Scientist: What kind of surface does this minibinder cover on the sulfhydryl oxidase from Neocallimastix californiae?

Colleague: A mostly helical one, with aromatic and aliphatic side chains flanked by lysines. Every structure and outcome here is computed: a prediction of the interface, not an assay, decides each comparison.

Scientist: The target sequence is MDSTGEEKIENKETNKYNLLHGDVIMPELGDPVVRAELGRATWTLLHSITSRFPENPTEEEADALEQFIFLTARLYPCGDCAKHFQKMLEKIPYSTKTREDASKWICNIHNGANKFLKKDIFDCDKIPERWPCYKCEESNTDDRRFTDNLKLDIL

The starting binder is GLPEFDTLEELKDYLIENYGVSPEDAQEKVDNVAEIDPDDPEVINDAAMWFHLYFSMGLDPFQ

Predicted complex (target, then binder):
């Protein structure tokens, strides 16, 4: 108990840091079939979220996505997977300032492994073709005119 | 925490033991790394990070 601290700004900042960057929470996941299933679902979710994210998000919206990605890594229900995911997030630059930045960030992660697997590199400028947003499914010439209302609705 | 490797042989053995990769497939992967630089631990551990993501999180090529 501190003296009169109604407001614990230092504790809030420390709590937020520990929440996002603390040690992984979940145990190892030994079954390789279950581990692969989990991973595929996770990458589908990350591509879907970042491809439907607002083009010009508010600071709060950008912060929410950033926190979601860090928490997804920390809470990932495969503890050794989570450690690697956290290490990647620490080493690889990213931005959630726009939908384009966020979606290309996930795409670039996908391509990173392809270099060492001798697989074709996906053109990340084509992410909207692979994970489209429905307001951009009409004519390809119209998508730039109607981007101001593309927001993820989370309930 | 996370393992680090000084040589491609260490990385190969780890892939076999930790992820059950066949010796042939593990050799193919380290040969791909060797084409870039067989002796630089920074290159080896960069490759290891991507192999960990690939084998542990199902990061398949684009489908």
């Amino acid at each position: 108990m501190d003296s009169t601290g109604e407001e614990k700004i230092e504790n809030k900042e420390t709590n937020k840091y520990n929440l996002l960057h603390g040690d992984v929470i979940m145990p190892e996941l030994g079954d390789p079939v279950v581990r692969a299933e989990l991973g595929r679902a996770t990458w589908t979710l990350l591509h879907s979220i970042t491809s439907r994210f607002p083009e010009n998000p508010t600071e709060e919206e950008a912060d929410a996505l950033e926190q979601f990605i860090f928490l997804t890594a920390r809470l990932y229900p495969c503890g050794d997977c989570a450690k690697h995911f956290q290490k990647m997030l620490e080493k690889i630059p990213y931005s959630t300032k726009t939908r384009e930045d966020a979606s290309k960030w996930i795409c670039n992660i996908h391509n990173g492994a392809n270099k060492f697997l001798k697989k074709d590199i996906f053109d990340c400028d084509k992410i909207p073709e692979r994970w489209p947003c429905y307001k951009c499914e009409e004519s390809n010439t119209d998508d730039r005119r109607f981007t101001d209302n593309l927001k993820l609705d989370i309930l | 925490g996370l393992p680090e490797f000084d040589t491609l042989e260490e990385l190969k053995d780890y892939l076999i033991e930790n992820y059950g990769v066949s010796p042939e497939d593990a050799q193919e992967k380290v040969d791909n790394v060797a084409e870039i630089d067989p002796d630089d631990p920074e290159v080896i551990n960069d490759a290891a990070m991507w192999f960990h993501l690939y084998f542990s999180m199902g990061l398949d090529p684009f489908q």

How do they meet?

Colleague: The binder's third helix lies across the target's His84, Met88 and Phe116. Its second helix reaches the target's Phe116 to Lys118, and its tail runs past the target's Trp43 and His110.

Scientist: The first round makes His52Phe and Tyr54Leu in the third helix. What happens?

Colleague: The histidine rests against the target's His84, and the tyrosine against its Leu117. The pair ranks better than the start and becomes the current lead. Both new side chains keep those partners, and the binder's Tyr19 gains a hydrogen bond to His84. Leucine plausibly suits a nonpolar neighbor like Leu117, but the credit can't be divided.

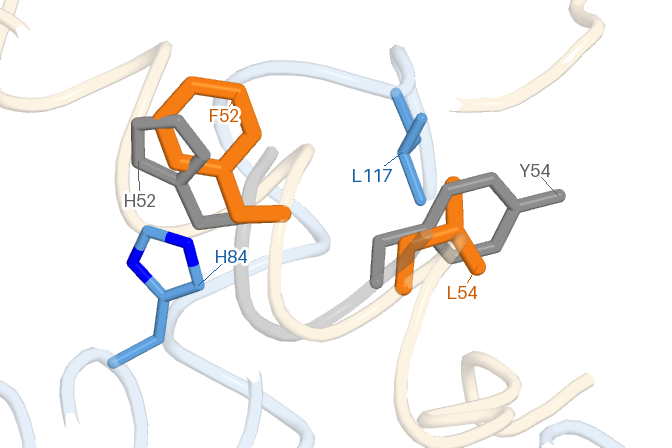
His52Phe and Tyr54Leu beside His84 and Leu117, with old side chains in gray, new ones in orange and target residues in blue. In every panel, a dashed line is a polar contact in that particular model; only those that persist from model to model count as bonds in the text.

Scientist: What about Phe55Ile, in the same helix?

Colleague: Phe55 only grazes the target's Arg35. Computed binding goes down relative to the current lead. Isoleucine makes no lasting target contact, and so small a loss explains little. Perhaps its branching near the backbone suits the helix less well.

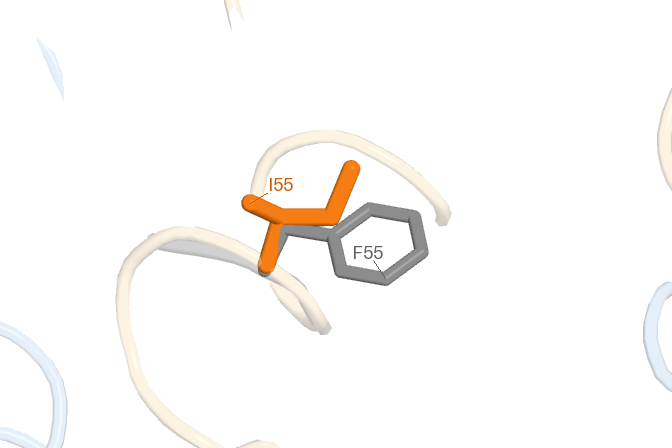
Phe55Ile, with no target residue near enough to draw.

Scientist: And Asn18Gln with Ala47Val?

Colleague: Asn18, in the first helix, has no regular target partner, while Ala47, in the third, touches the target's Phe116. This variant is much less likely to bind, by the model, and has no reliable placement. Valine may crowd Phe116, though either mutation could be responsible.

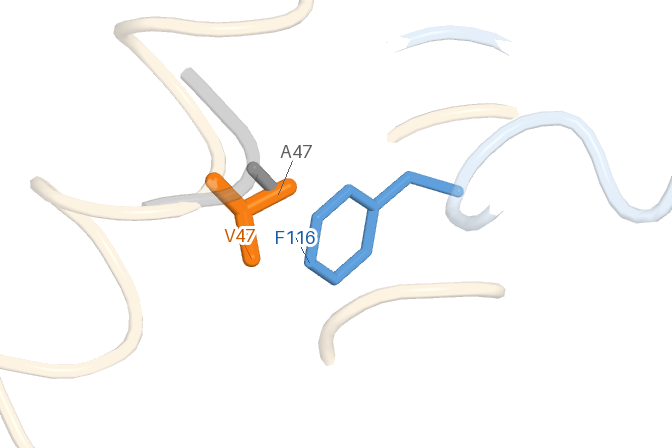
Ala47Val with the target's Phe116.

Scientist: Next come Trp50Tyr and Phe52His together.

Colleague: Trp50 sits in the third helix among the target's Met88, Ile92, Ile109, Gly112, Ala113 and Phe116, and Phe52 meets its His84. The calculation strongly disfavors the combination. Without a dependable model of the complex, I can't tell whether the trouble is one mutation or their pairing.

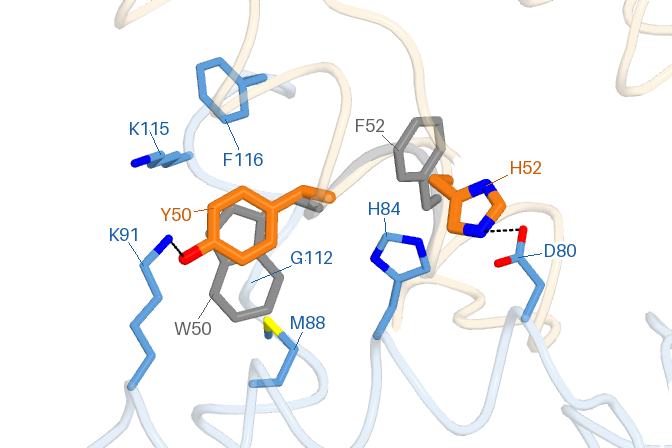
Trp50Tyr and Phe52His with target residues including His84, Met88, Gly112 and Phe116.

Scientist: How does Trp50Gln fare alongside Ser56Asp?

Colleague: Trp50 occupies that largely nonpolar pocket, and Ser56, farther along the helix, touches the target's Cys81. Predicted affinity falls steeply, and the binder's position becomes uncertain. Glutamine may fill the pocket poorly, or aspartate may pay for burying a charge.

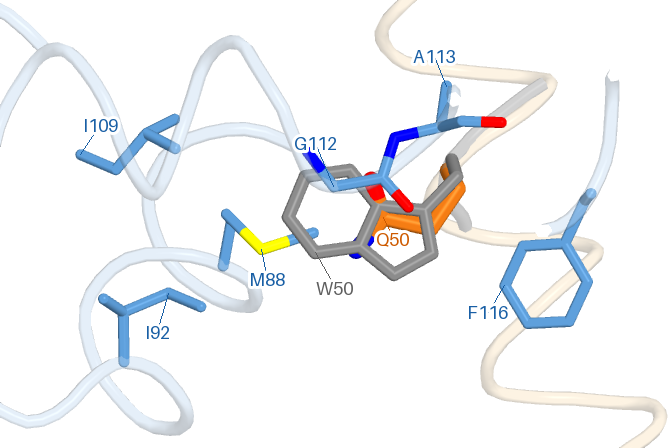
Trp50Gln with the target's Met88, Ile92, Ile109, Gly112, Ala113 and Phe116.

Scientist: What does Ala47Gln do alone?

Colleague: The alanine's methyl group lies against the target's Phe116. The mutant ranks far worse, with no trustworthy arrangement of the two chains. Taken with the valine variant, this suggests there is room for only a small side chain.

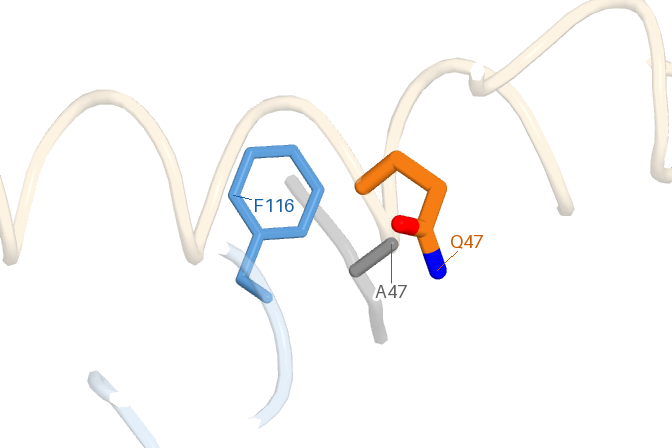
Ala47Gln with the target's Phe116.

Scientist: And Phe51Ile, one helical turn along?

Colleague: Phe51 also leans on the target's Phe116. With isoleucine, computed binding goes down. The model can't place this variant with confidence, but I suspect a short, branched side chain can't reproduce the contact between aromatic rings.

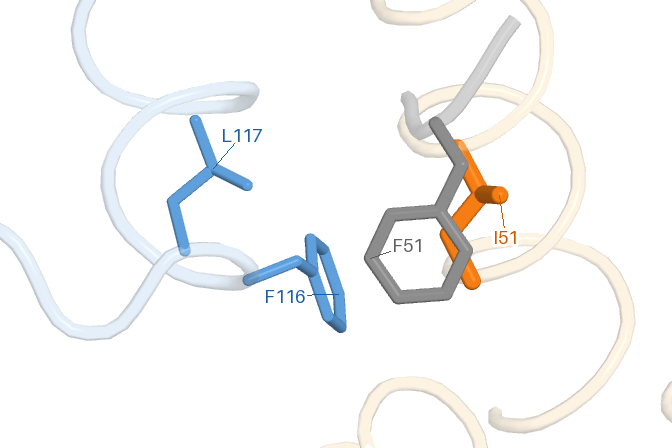
Phe51Ile with the target's Phe116 and Leu117.

Scientist: Moving to the tail, what about Leu59Glu?

Colleague: Leu59 nestles against the target's Trp43, Ile109 and His110. The mutation is heavily disfavored by the calculation, and no convincing complex emerges. A carboxylate would probably give up its water there and get little in return.

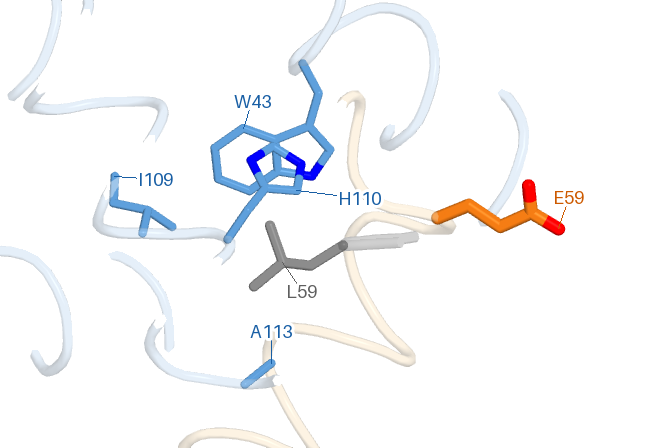
Leu59Glu, laid onto the earlier design's pose, with the target's Trp43, Ile109, His110 and Ala113.

Scientist: Suppose Leu59Gly comes with Asn32Lys.

Colleague: Leu59 has those same partners. Asn32, in the second helix, hydrogen-bonds to the backbone of the target's Phe116 and touches its Lys118. Predicted affinity drops sharply, leaving the binding mode unresolved. Glycine removes a nonpolar side chain, and lysine brings positive charge near Lys118, so both are suspects.

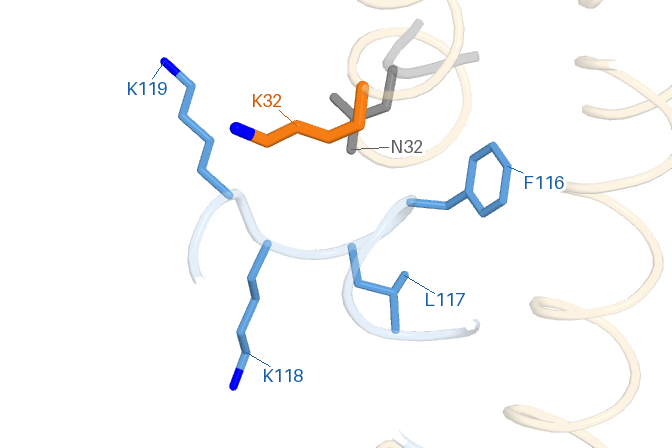
Asn32Lys with the target's Phe116, Leu117, Lys118 and Lys119.

Scientist: What happens with Leu2Glu, in the N-terminal loop?

Colleague: Leu2 lies along the target's Lys83, His84 and Lys87. The variant ranks worse. Glutamate does form a salt bridge with Lys87 and a hydrogen bond to His84, but the Lys83 contact goes, as does the one between the binder's Met57 and the target's Cys81. Polar bonds that compete with water apparently don't repay the lost packing.

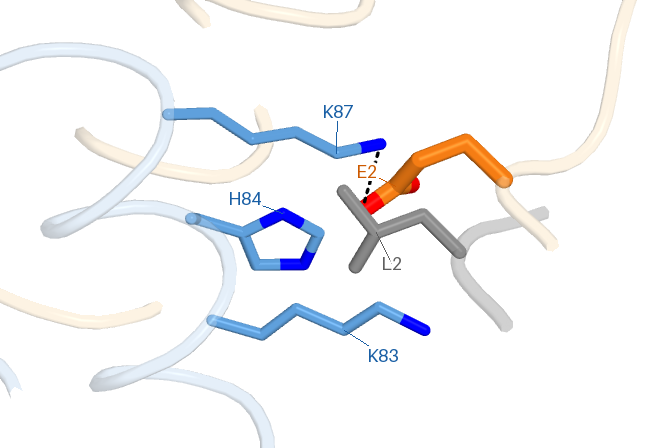
Leu2Glu with the target's Lys83, His84 and Lys87.

Scientist: And Asp46Trp, in the third helix?

Colleague: Asp46 touches the target's Phe116. The tryptophan version is less likely to bind, by the model. It keeps Phe116 and reaches the target's Lys91, while the binder's Met49 loses the target's Lys87. The bulk may disturb its neighbors, and giving up an acid near lysines could also cost something.

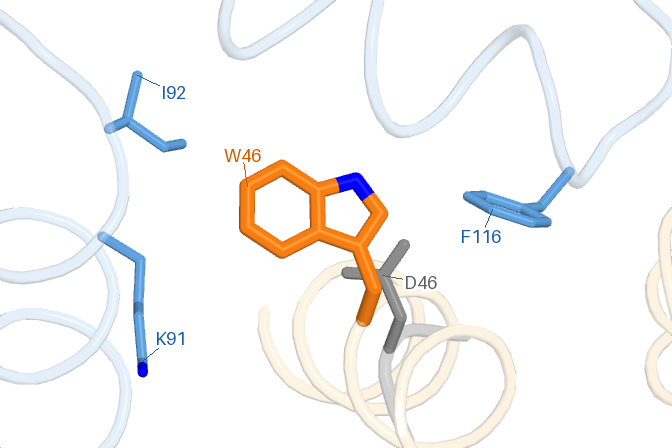
Asp46Trp with the target's Lys91, Ile92 and Phe116.

Scientist: How about Met57Phe, at the end of that helix?

Colleague: Met57 fits among the target's Trp43, Tyr76, Cys81 and Phe85, with a backbone hydrogen bond to Trp43. Computed binding declines, and the docking is uncertain. A flexible methionine can probably follow a cavity that a rigid ring can't.

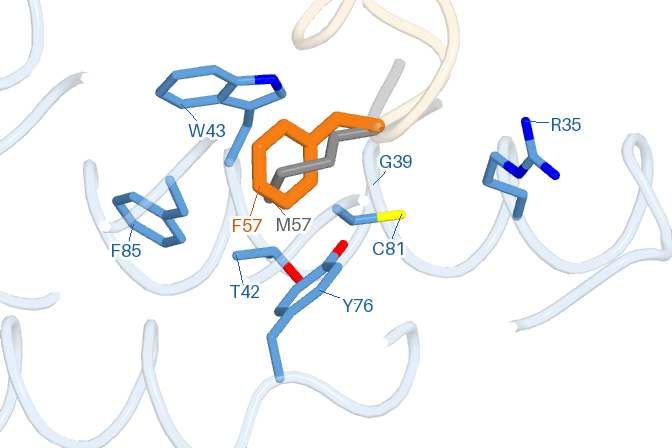
Met57Phe with target residues including Trp43, Tyr76, Cys81 and Phe85.

Scientist: What does Asn32Ser do?

Colleague: Asn32 supplies the hydrogen bond to the target's Phe116 backbone and the contact with its Lys118. The calculation disfavors serine. It only brushes those residues, and the binder's Leu59 loses the target's Ile109. Serine is likely too short to make the same bond.

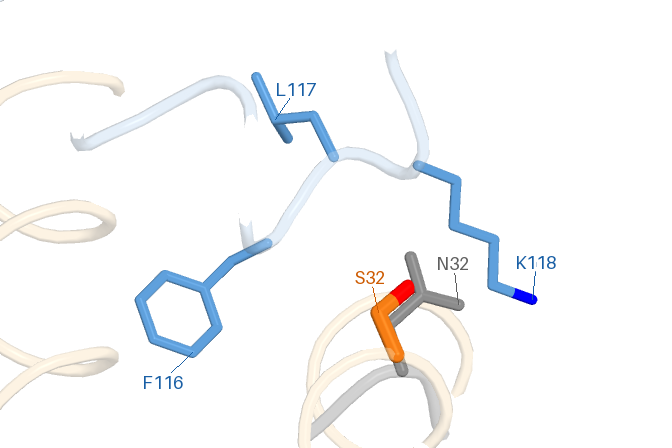
Asn32Ser with the target's Phe116, Leu117 and Lys118.

Scientist: And Trp50Tyr by itself?

Colleague: Trp50 spans the target's pocket, from Met88 and Ile92 across to Phe116. Predicted affinity rises greatly, and this becomes the current lead. Tyrosine gives up Met88 but keeps Ile92, Ile109, Gly112, Ala113 and Phe116, while the binder's Leu59 gains Ala113. The narrower ring may let the binder seat more snugly. The earlier variant carrying this tyrosine differs only by Phe52His, so that histidine seems to be the liability in this setting.

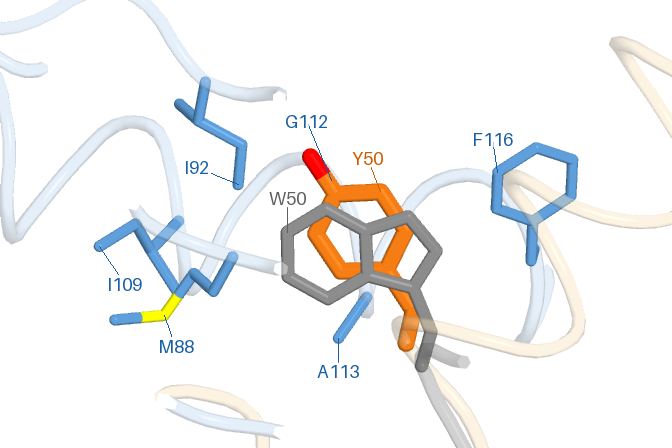
Trp50Tyr with the target's Met88, Ile92, Ile109, Gly112, Ala113 and Phe116.

Scientist: From there, what about Tyr50His with Leu59Phe?

Colleague: Tyr50 holds the pocket, and Leu59 now meets the target's Trp43, Ile109, His110 and Ala113. The pair ranks far below the current lead and yields no credible complex. Histidine may be too small and polar, or phenylalanine too bulky for the leucine's place.

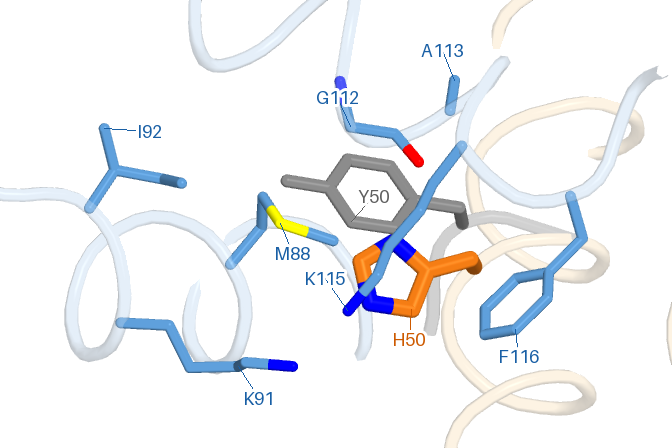
Tyr50His with target residues including Ile92, Gly112, Ala113 and Phe116.

Scientist: And Val33Leu with Met49Glu?

Colleague: Val33, in the second helix, just skims the target's Phe116. Met49, in the third, stretches along its Lys87, Met88, Lys91 and Ile92. Computed binding goes down a long way, and the model settles on no clear orientation. Despite the lysines, glutamate may be a poor partner for Met88 and Ile92, though crowding by leucine is possible too.

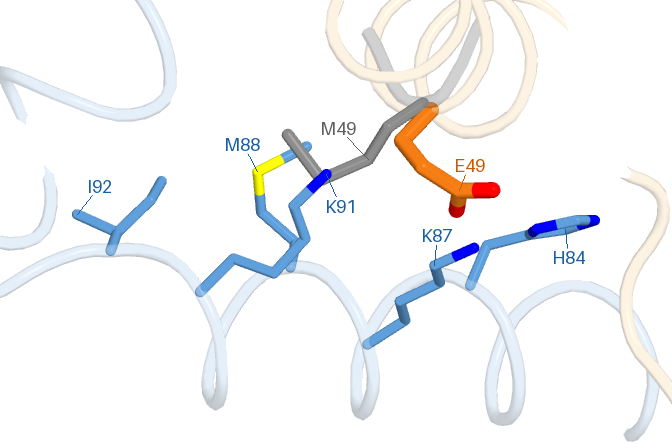
Met49Glu with the target's His84, Lys87, Met88, Lys91 and Ile92.

Scientist: What if Tyr50His is paired with Asp60Ser?

Colleague: Tyr50 has its pocket contacts, and Asp60, in the tail, hydrogen-bonds through its backbone to the target's His110. By the model, this design is far less likely to bind, and its placement is unreliable. Serine could in principle keep a backbone bond, so suspicion falls on the histidine, although it never appears alone.

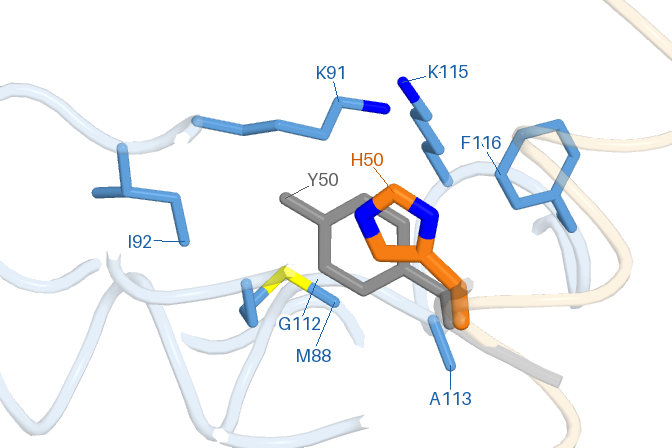
Tyr50His with target residues including Met88, Ile92, Gly112 and Phe116.

Scientist: How does Phe52Asn fare?

Colleague: Phe52 rests against the target's His84. Asparagine is favored by the calculation and is carried into the current lead. It keeps that contact and adds a hydrogen bond to His84. Elsewhere, the binder's Phe62 gains a backbone hydrogen bond to the target's Asn114, and its Phe51 loses the target's Leu117. Polarity alone can't explain the gain, given the result with histidine, so the amide's size and geometry probably matter.

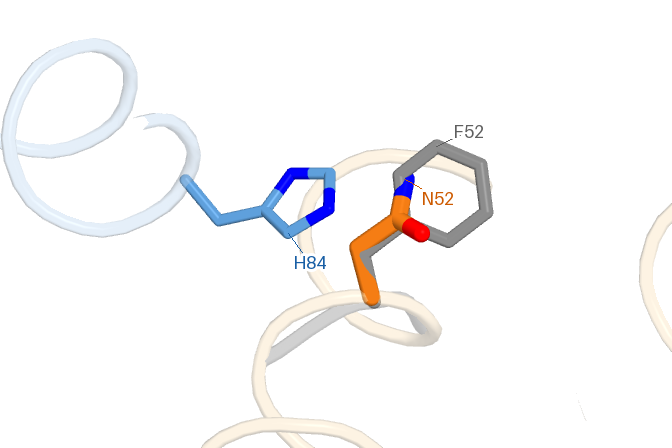
Phe52Asn with the target's His84.

Scientist: And Tyr50Arg?

Colleague: Tyr50 touches the target's Ile92, Ile109, Gly112, Ala113 and Phe116. Predicted affinity falls a great deal. Arginine reaches Met88 and hydrogen-bonds to the Gly112 backbone, but loses Ile92, Ile109 and Ala113 and sits near the target's like-charged Lys115. The binder's Asp46 gains a salt bridge to Lys115, while its Glu35 and Ile36 lose packing contacts. The poorly filled pocket and the repulsion probably outweigh the new bonds.

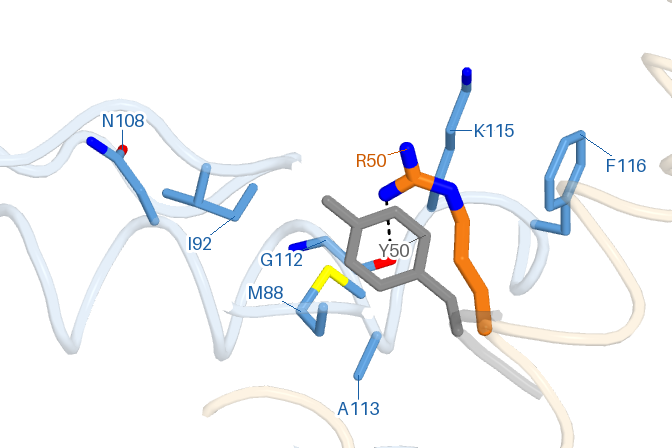
Tyr50Arg with target residues including Met88, Gly112, Lys115 and Phe116.

Scientist: Which design is best overall?

Colleague: The one that differs from the start by Trp50Tyr, His52Asn and Tyr54Leu. It ranks far better than the start, and its interface is predicted with confidence. Its sequence is GLPEFDTLEELKDYLIENYGVSPEDAQEKVDNVAEIDPDDPEVINDAAMYFNLLFSMGLDPFQ

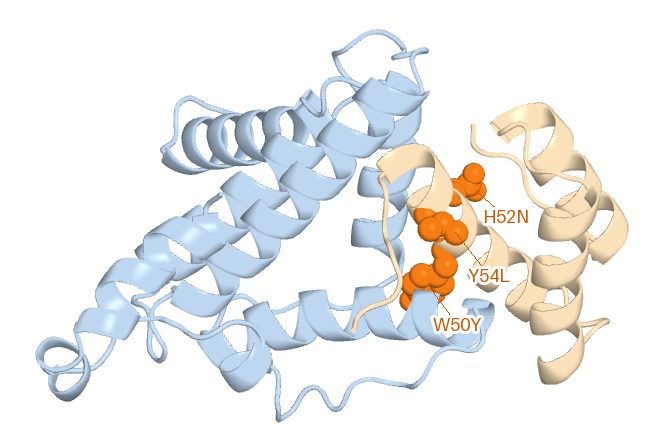
The whole final complex, with the target in pale blue, the binder in pale orange and the side chains that differ from the start as orange spheres.

Scientist: So what does this target want from a binder?

Colleague: The predictions favor close-fitting, mostly nonpolar contacts around the target's Phe116 and the pocket beside it. On the binder, that means tyrosine at position 50, a small alanine at 47 and an aromatic ring at 51. Toward the target's Trp43, they favor flexible methionine at 57 and leucine at 59. The binder's Leu2 and Phe55 are preferred to the replacements tried, while the case for Met49 and Leu54 rests on paired mutations.

The favored polar contacts are specific: asparagine at 32 for the target's Phe116 backbone, and asparagine at 52 for its His84. Aspartate at 46, which pairs with the target's Lys91 in the final model, is preferred to tryptophan. The calculations argue against charge at 50 or 59, extra bulk at 47, a rigid ring at 57, and trading nonpolar packing for a salt bridge merely because a lysine is nearby.